The target is an anti-sigma factor antagonist from Tissierellia, or possibly one domain of that protein. The site is a surface of helices and adjoining loops, mixing nonpolar and charged side chains, and the binder is an antibody Fv.

Here is the target sequence: MDVIKKDGIFYLSGEFDIFHAGNVESKIMEDYDKKSDLILDFSGVTFMDSTGLGILISMLKELEEDGNTILVKNATKRIKKVFEITELDKVFGIND

And here is the starting design: VH: QVQLVQSGGGLVKPGGSLRLSCAASGFTFDYFRMSWIRQAPGKGLEWVSDISFYRGSTEYADFVKGRLTISRDNVKNSMYLHMNSLRVEDTAVYYCARFFGFLDVWGQGTLVTVSA VL: EIVMTQSPGTLSLSPGETATLSCRASQMIDDDFVAWYQQRRGQAPRLLIYGASYRATDTPDRFRGSGSGTDFILTISRLEPEDFAVYYCQYRDKHLATFGQGTKLEIK

Folding the sequences together gives this model.
């Protein structure tokens, strides 16, 4: 699981699961500008389970303390289904 | 440690009422859809009801027929099943479960016995 | 309405053998919404397989889910004593959760 920041957007690639989610969170929060919404590009995410979604929710809760949110862009059809069945598509802007 | 702890079951006569409770810990309850599942003695699993975190929408199995009401309290990290007009056929172990794509965390179960 | 039908109802095997459990949907369904649960005697169910073929956290690799369309299979290789339990398949779309009636895997 790799994280690359470009032009204020964090690009994620690989599997977002229990083995990788903690490292992903650390890398994002290290470079995140706490003045704005966190934008994650999911075009490279090939797999995500409940552990990965749980980390996103934990990050969202932290960002909400400062009035910011998380927006997920460019998720694949398979990953969008995970957000939709959990109704988290409404929270993370999946279809915006 | 993600955990669901249930309480509130017991023995009740037909026509009676009970409230089942499900207390959550170890996760951000506010962002999870929650479910009630039941299992009559010696029988399989049967979905009863869901409650969403988003807009508080609820869904019920057809056999409920307005007798059971699901609710949640995000301040107390708890979900409830309000059971009214109970019938003998409602006798079952009732499980609460966290919905996160699938039912990935289950409570220990609460026995409800409806008997004359 | 979608009905999930499991077979066999009861399967009697010995430790070390391989179990094959079937779940058939009444119509074509999206396998991304199919799951398998294990329930040991006296315990709550637990999630084993989701999306028809992905193992949940802590599910041993001897558990394998497969199938698509209307036919779904749970295969359990090299049965351990703790694997003798009841297994439920489930289909869940946006509005309905439907369980199969269960397959009891019992020790011979």
């Amino acid at each position: 699981m790799d994280v690359i920041k470009k032009d204020g957007i964090f690009y994620l690639s690989g599997e977002f699961d229990i083995f990788h989610a903690g490292n992903v969170e650390s890398k994002i929060m290290e470079d995140y500008d706490k003045k704005s919404d966190l934008i994650l590009d999911f075009s490279g995410v090939t797999f995500m389970d409940s552990t990965g979604l749980g980390i996103l929710i934990s990050m969202l809760k932290e960002l909400e303390e400062d009035g910011n949110t998380i927006l997920v862009k460019n998720a694949t059809k398979r990953i969008k289904k995970v957000f939709e069945i959990t109704e988290l598509d409404k929270v993370f802007g999946i279809n915006d | 440690q993600v955990q669901l702890v249930q309480s509130g079951g017991g023995l009740v006569k037909p026509g009676g009422s009970l409230r089942l409770s499900c207390a959550a810990s170890g996760f951000t309850f506010d962002y999870f859809r929650m479910s009630w599942i039941r299992q009559a003695p010696g029988k399989g699993l049967e979905w009863v009801s869901d409650i969403s975190f988003y807009r508080g929408s609820t869904e019920y199995a057809d056999f409920v027929k307005g007798r059971l009401t699901i609710s949640r309290d995000n301040v107390k990290n708890s979900m409830y099943l309000h059971m009214n007009s109970l019938r003998v056929e409602d006798t079952a172990v009732y499980y609460c479960a966290r919905f996160f794509g699938f039912l990935d965390v289950w409570g220990q179960g609460t026995l409800v016995t409806v008997s004359a | 309405e979608i009905v999930m039908t499991q077979s066999p109802g009861t399967l009697s095997l010995s430790p070390g053998e391989t179990a094959t459990l079937s779940c058939r949907a009444s119509q074509m369904i999206d396998d991304d919404f199919v799951a398998w649960y294990q329930q040991r005697r006296g315990q709550a169910p637990r999630l084993l397989i989701y999306g028809a073929s992905y193992r949940a956290t802590d599910t041993p690799d001897r558990f394998r889910g497969s199938g698509s369309g209307t036919d779904f299979i749970l295969t359990i290789s090299r049965l351990e004593p703790e694997d003798f339990a009841v297994y439920y398949c489930q289909y869940r779309d946006k509005h309905l959760a439907t369980f199969g009636q269960g397959t009891k895997l019992e020790i011979k």

Numbering runs sequentially along each chain, not by an antibody scheme. Binder residues carry the label VH or VL, and unlabelled residues belong to the target. Every structure and effect described here comes from a computed model of the interface, and none is measured.

We begin with VL Y54R, in CDR-L2. VL Tyr54 rests against Phe47 and Arg78, and also hydrogen bonds to Arg78. The substitution is predicted to weaken binding. The model cannot place this variant reliably, so there are no new contacts to explain the result, and the starting sequence remains the working design.

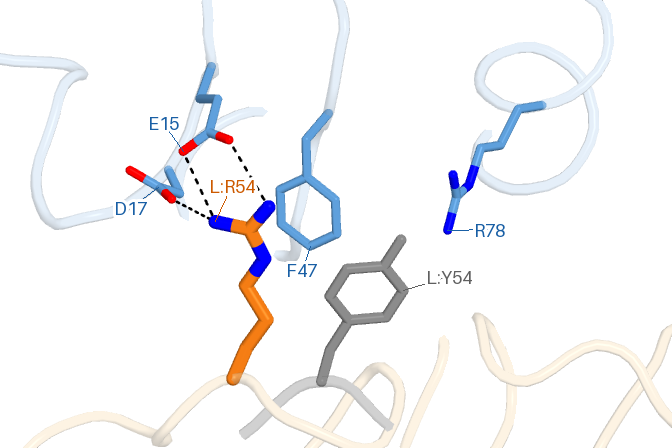
VL Y54R beside Glu15, Asp17, Phe47 and Arg78, with the old side chain in gray, the new one in orange and target residues in blue. Only one of the repeated predictions is pictured each time, with dashes for its possible hydrogen bonds; some don't hold up in repeat predictions, and the text doesn't count them.

The next design combines VH Y31H + F53W + F100Y with VL F33W. VH Tyr31 lies against Ile57, Leu60, Leu88 and Val91 and hydrogen bonds to Glu64. VH Phe53 covers Glu87, Leu88 and Val91; VH Phe100 contacts Ser50, Leu53, Ile57, Thr86 and Leu88; and VL Phe33 touches Ile85. The modelled interface deteriorates sharply. No trustworthy pose emerges. Adding bulk or polarity to rings on a largely nonpolar surface may spoil their fit, but we cannot blame any one substitution.

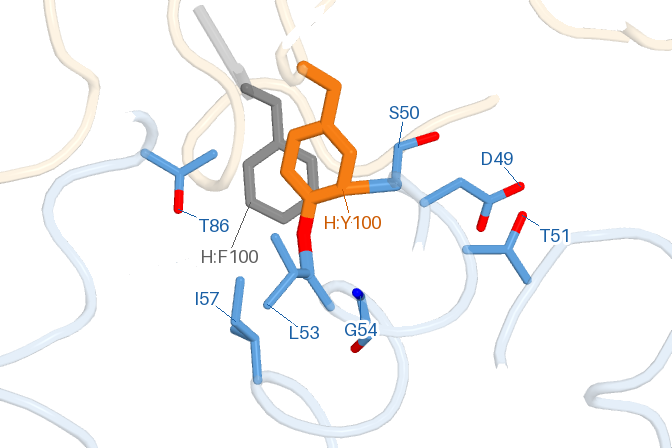
VH F100Y, shown with Asp49, Ser50, Thr51, Leu53, Gly54, Ile57 and Thr86.

Now consider VH T28F, in CDR-H1, where the threonine touches Ile57 and Lys61. This is predicted to strengthen binding greatly, and it becomes the working design. The phenylalanine keeps both contacts and also reaches Ser58. A broad ring probably covers more of this helix face, including the hydrocarbon stem of the lysine, than a short threonine can.

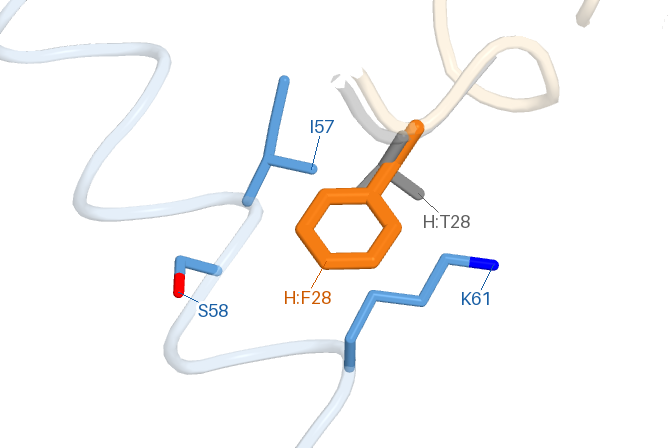
VH T28F with Ile57, Ser58 and Lys61.

In CDR-H2, VH Y54R replaces a tyrosine that leans on Lys90. The design underperforms badly in silico. The arginine forms a salt bridge with Glu64, but VH Tyr31 loses Val91 and VH Phe100 loses Leu88. The new ion pair seems to come at the expense of nonpolar packing nearby.

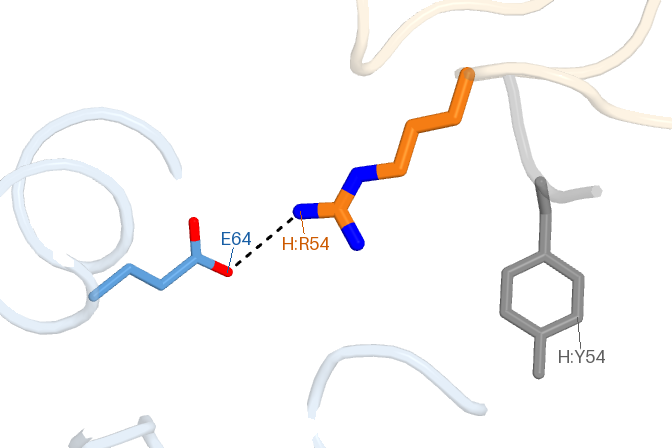
VH Y54R with Glu64, the old binder laid onto the new pose.

One position earlier, VH F53L changes the ring that spans Glu87, Leu88 and Val91. The substitution is computed to be unfavorable. Leucine retains only Glu87, while VH Tyr31 slips off Val91 and VH Tyr54 off Lys90. Being hydrophobic is apparently not enough here; the side chain also needs the reach to cover Leu88 and Val91.

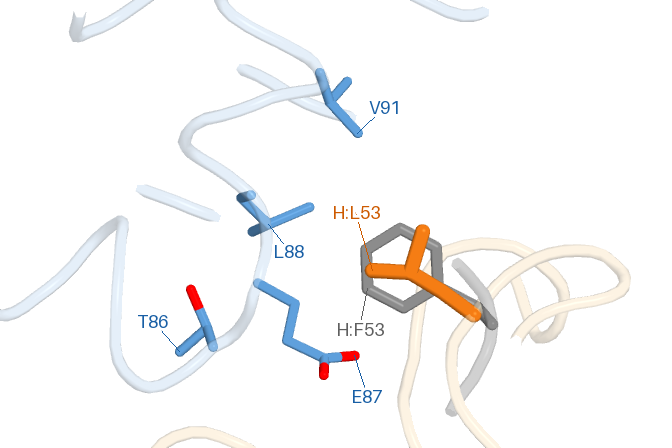
VH F53L with Thr86, Glu87, Leu88 and Val91.

With VH F28Q, we return to the phenylalanine lying across Ile57, Ser58 and Lys61. This is expected to hurt considerably. The model finds no dependable placement for the variant, so we can only infer that a flexible, polar amide is a poor stand-in for the ring.

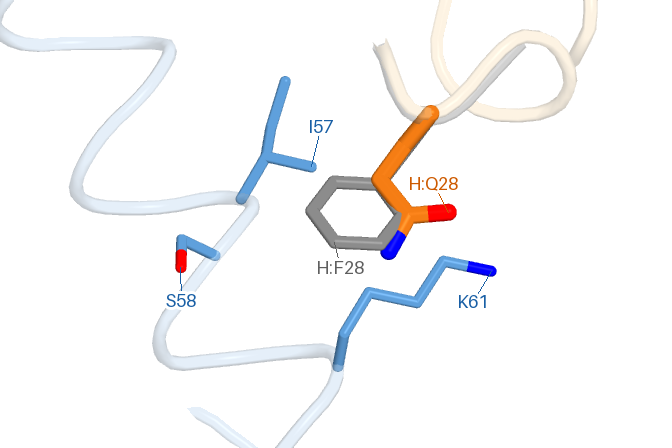
VH F28Q with Ile57, Ser58 and Lys61, the variant laid onto the earlier design's pose.

VH F53H puts a smaller, polar ring in place of the phenylalanine over Glu87, Leu88 and Val91. Binding is predicted to weaken substantially. Histidine touches Glu87 and hydrogen bonds to the backbone of Thr86 and Glu87, but it gives up Leu88 and Val91, and VH Tyr31 again loses Val91. As with leucine, the likely cost is the uncovered nonpolar patch, which the hydrogen bonds do not appear to repay.

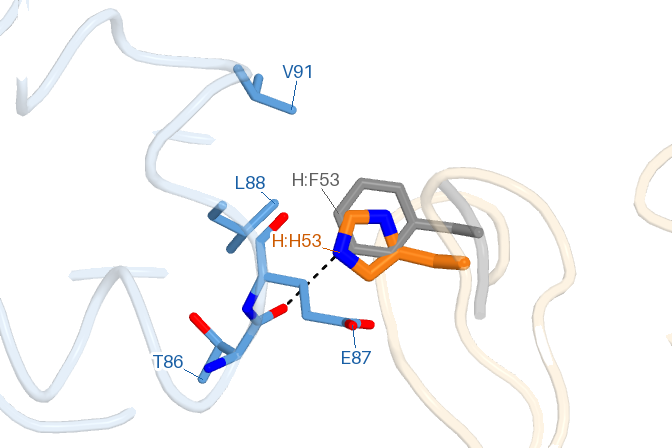
VH F53H with Thr86, Glu87, Leu88 and Val91.

Over in CDR-L1, VL D32P removes an aspartate that forms salt bridges with Arg78 and Lys81. The modelled interface deteriorates. Proline makes no lasting contact with the target, although VL Tyr50 now meets Asp49 and hydrogen bonds to it. Losing a negative charge beside these basic residues is the probable cause, and proline may also constrain the loop.

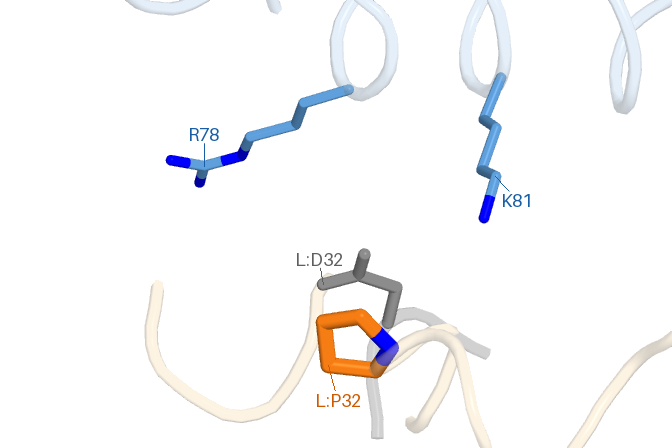
VL D32P with Arg78 and Lys81.

The following design joins VH F32Y + Y54N + G101I with VL Y54R. Beforehand, VH Phe32 touches Ile57, VH Tyr54 touches Lys90, and VH Gly101 only grazes Ile85 and Thr86. VL Tyr54 sits on Phe47 and hydrogen bonds to Arg78. The combination outperforms the working design in silico and takes its place, with all its substitutions carried forward.

VH Tyr32 stays on Ile57, VH Asn54 has no persistent partner, and VH Ile101 settles against Asp49 and Val82. VL Arg54 keeps Phe47 and forms salt bridges with Glu15 and Asp17, despite lying close to the like charge of Arg78. Elsewhere, VL Tyr50 gains packing and a hydrogen bond with Asp49, while VL Asp32 loses Lys81. The added packing and ion pairs could both contribute, and we cannot divide the credit. Notice that VL Y54R was unfavorable alone in the starting design, so its effect may depend on the surrounding sequence.

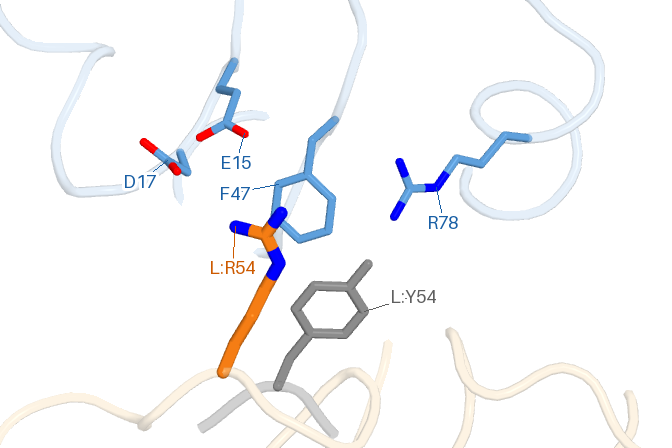
VL Y54R with Glu15, Asp17, Phe47 and Arg78.

Next comes VH F28L + Y31F with VL D30L + D32L. VH Phe28 covers Ile57, Ser58 and Lys61, and VH Tyr31 contacts Ile57, Leu60, Lys61 and Val91 while hydrogen bonding to Glu64. VL Asp30 pairs with Lys81, and VL Asp32 with Arg78. Together the substitutions are computed to be strongly unfavorable.

VH Leu28 misses Ser58, and VH Phe31 keeps only Ile57 and Leu60. VL Leu30 touches Lys81, and VL Leu32 touches Phe47, Arg78 and Val82, but neither can form a salt bridge. VL Asp31 picks up Arg78, while VH Asp30 loses its bridge to Lys61. Trading polar partnerships for nonpolar contact probably costs too much, though the individual effects cannot be separated.

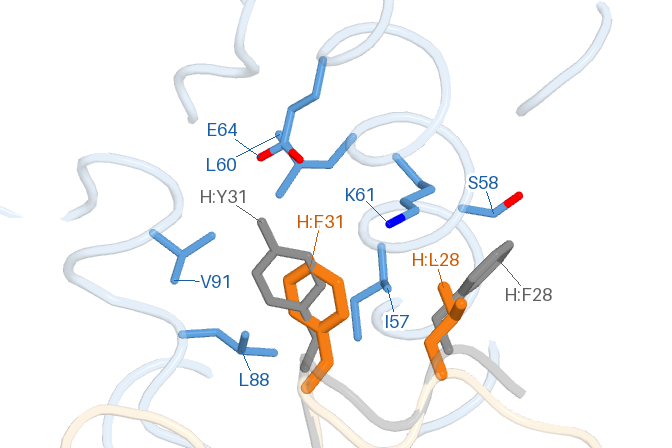
VH Y31F + F28L with Ile57, Ser58, Leu60, Lys61, Glu64, Leu88 and Val91.

VL Y50F takes the hydroxyl off a framework tyrosine that contacts Phe47 and Asp49 and hydrogen bonds to Asp49. Predicted binding is essentially unchanged, and the working design keeps its tyrosine. The phenylalanine touches only Asp49. The hydrogen bond thus seems to add little, perhaps because water can satisfy the aspartate about as well.

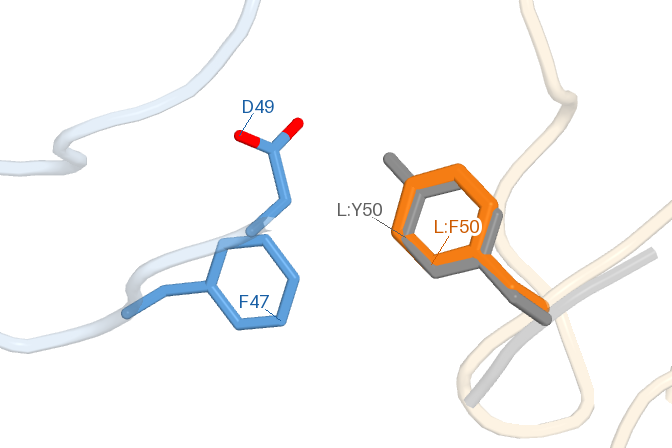
VL Y50F with Phe47 and Asp49.

In CDR-L3, VL D93T replaces an aspartate that has no consistent contact with the target. The modelled interface improves, and this becomes the working design. Threonine merely brushes Ile85, so direct contacts do not explain the gain. Removing an unpaired charge or altering the loop's shape might be responsible.

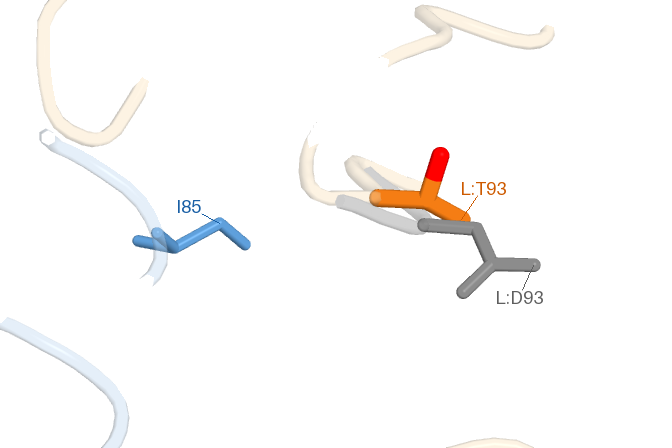
VL D93T with Ile85.

VH F28E places an acid where the ring meets Ile57, Ser58 and Lys61. The substitution is predicted to weaken binding severely. Glutamate still touches Ile57 and Lys61 and forms a salt bridge with the lysine, but it loses Ser58. Contacts shift elsewhere too: VL Arg92 lets go of Ile85 and VH Tyr31 stops packing against Glu64, while VH Phe99 gains Ile85, VH Phe100 gains Gly54 and VL Lys94 gains Glu87. Taken with threonine and glutamine, this suggests that broad nonpolar coverage matters more here than a matching charge.

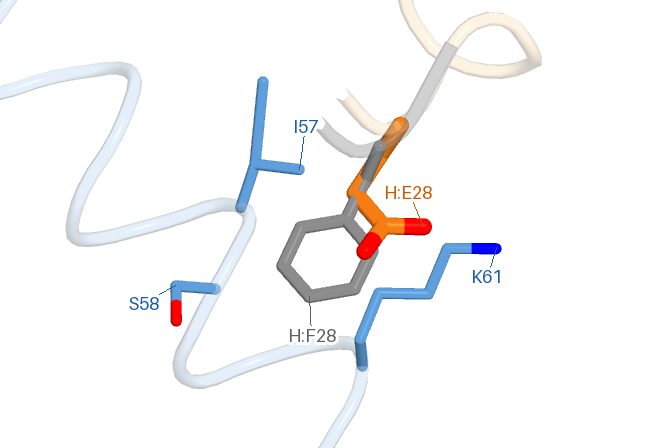
VH F28E with Ile57, Ser58 and Lys61.

In CDR-H3, VH D104S changes an aspartate that makes only glancing contact with Ser50. This is expected to hurt a great deal. Serine has no stable target contact. VH Phe100 exchanges Thr86 for Gly54, VH Phe99 moves onto Ile85 and Thr86, and VL Arg92 loses its hydrogen bond to the Ile85 backbone. So small a direct contact hardly accounts for the result; the aspartate may instead hold CDR-H3 in shape.

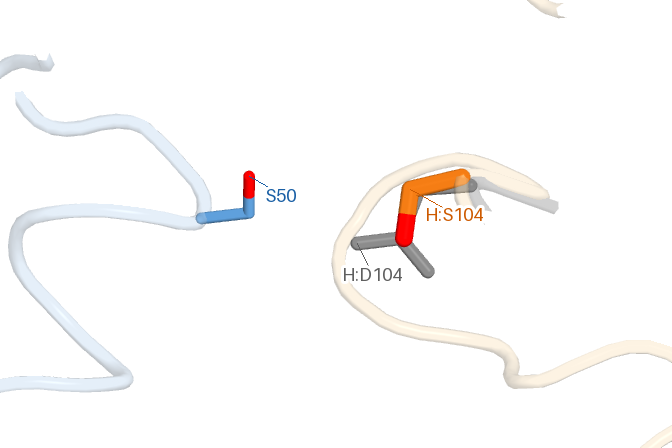
VH D104S with Ser50.

VL R54E reverses the charge of the arginine that bridges to Glu15 and Asp17, rests on Phe47 and lies near Arg78. The design falls far short of the working design in silico. Glutamate keeps only Phe47. VL Asp32 regains Lys81, but packing is lost between VH Tyr31 and Glu64, VH Arg33 and Glu87, and VH Ile101 and Leu53. The likely reason is that attraction to the acidic pair has turned into repulsion.

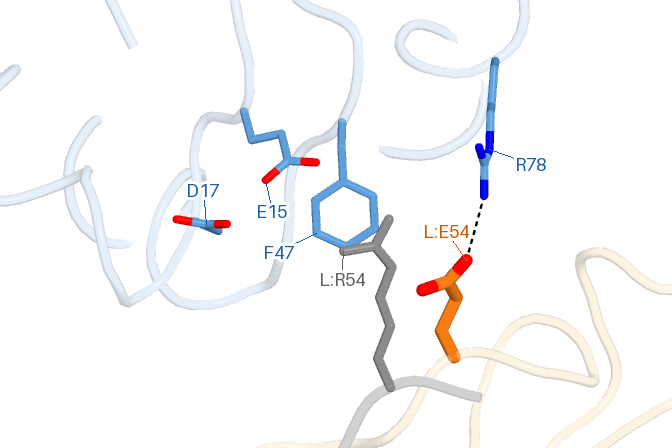
VL R54E with Glu15, Asp17, Phe47 and Arg78.

VL R54F swaps that same arginine, with its salt bridges and its contact on Phe47, for a neutral ring. This is computed to be unfavorable. Phenylalanine also retains only Phe47, with the same shifts elsewhere. The penalty is smaller than for glutamate, which fits losing the salt bridges without adding repulsion. In this background, positive charge appears to be what the position needs.

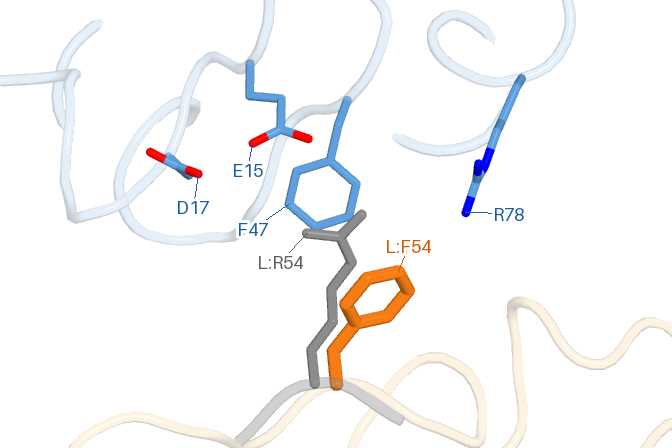
VL R54F with Glu15, Asp17, Phe47 and Arg78.

The best design overall carries VH T28F + F32Y + Y54N + G101I and VL Y54R + D93T. It is predicted to bind far more strongly than the starting design, and its interface is modelled with confidence.

Its sequence is: VH: QVQLVQSGGGLVKPGGSLRLSCAASGFFFDYYRMSWIRQAPGKGLEWVSDISFNRGSTEYADFVKGRLTISRDNVKNSMYLHMNSLRVEDTAVYYCARFFIFLDVWGQGTLVTVSA VL: EIVMTQSPGTLSLSPGETATLSCRASQMIDDDFVAWYQQRRGQAPRLLIYGASRRATDTPDRFRGSGSGTDFILTISRLEPEDFAVYYCQYRTKHLATFGQGTKLEIK

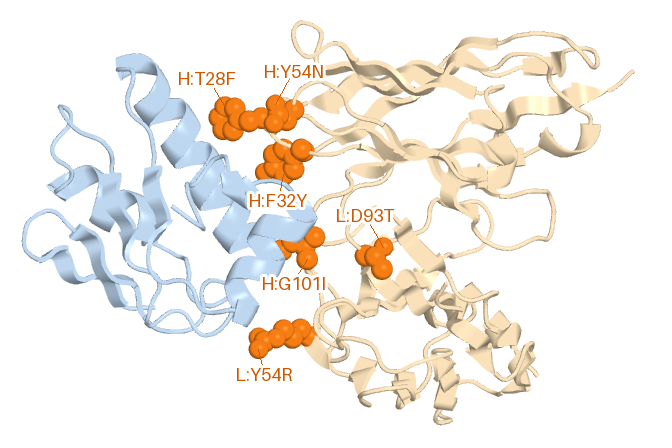
The whole final complex, with the target in pale blue, the binder in pale orange and the side chains that differ from the start as orange spheres.

So what does this target want from a binder? The predictions favor an aromatic core, most clearly phenylalanine at VH 28, over Ile57, Ser58 and Lys61, and at VH 53, over Leu88 and Val91. VH Tyr31, VH Phe100 and VH Ile101 extend the nonpolar coverage, although none is tested alone.

Around that core, the predictions favor complementary charge: an acid at VL 32 facing Arg78 and, in the context of the accompanying substitutions, arginine at VL 54 facing Glu15 and Asp17. The best design also pairs VH Asp30 with Lys61, VH Arg33 with Glu87 and VL Asp30 with Lys81. Away from the main contacts, aspartate is preferred to serine at VH 104 and threonine to aspartate at VL 93, while VL 50 accepts either tyrosine or phenylalanine.

The predictions argue against smaller or polar side chains at VH 28 and VH 53, arginine at VH 54 and an acid at VL 54. Above all, they discourage gaining a salt bridge or hydrogen bond at the price of the aromatic packing.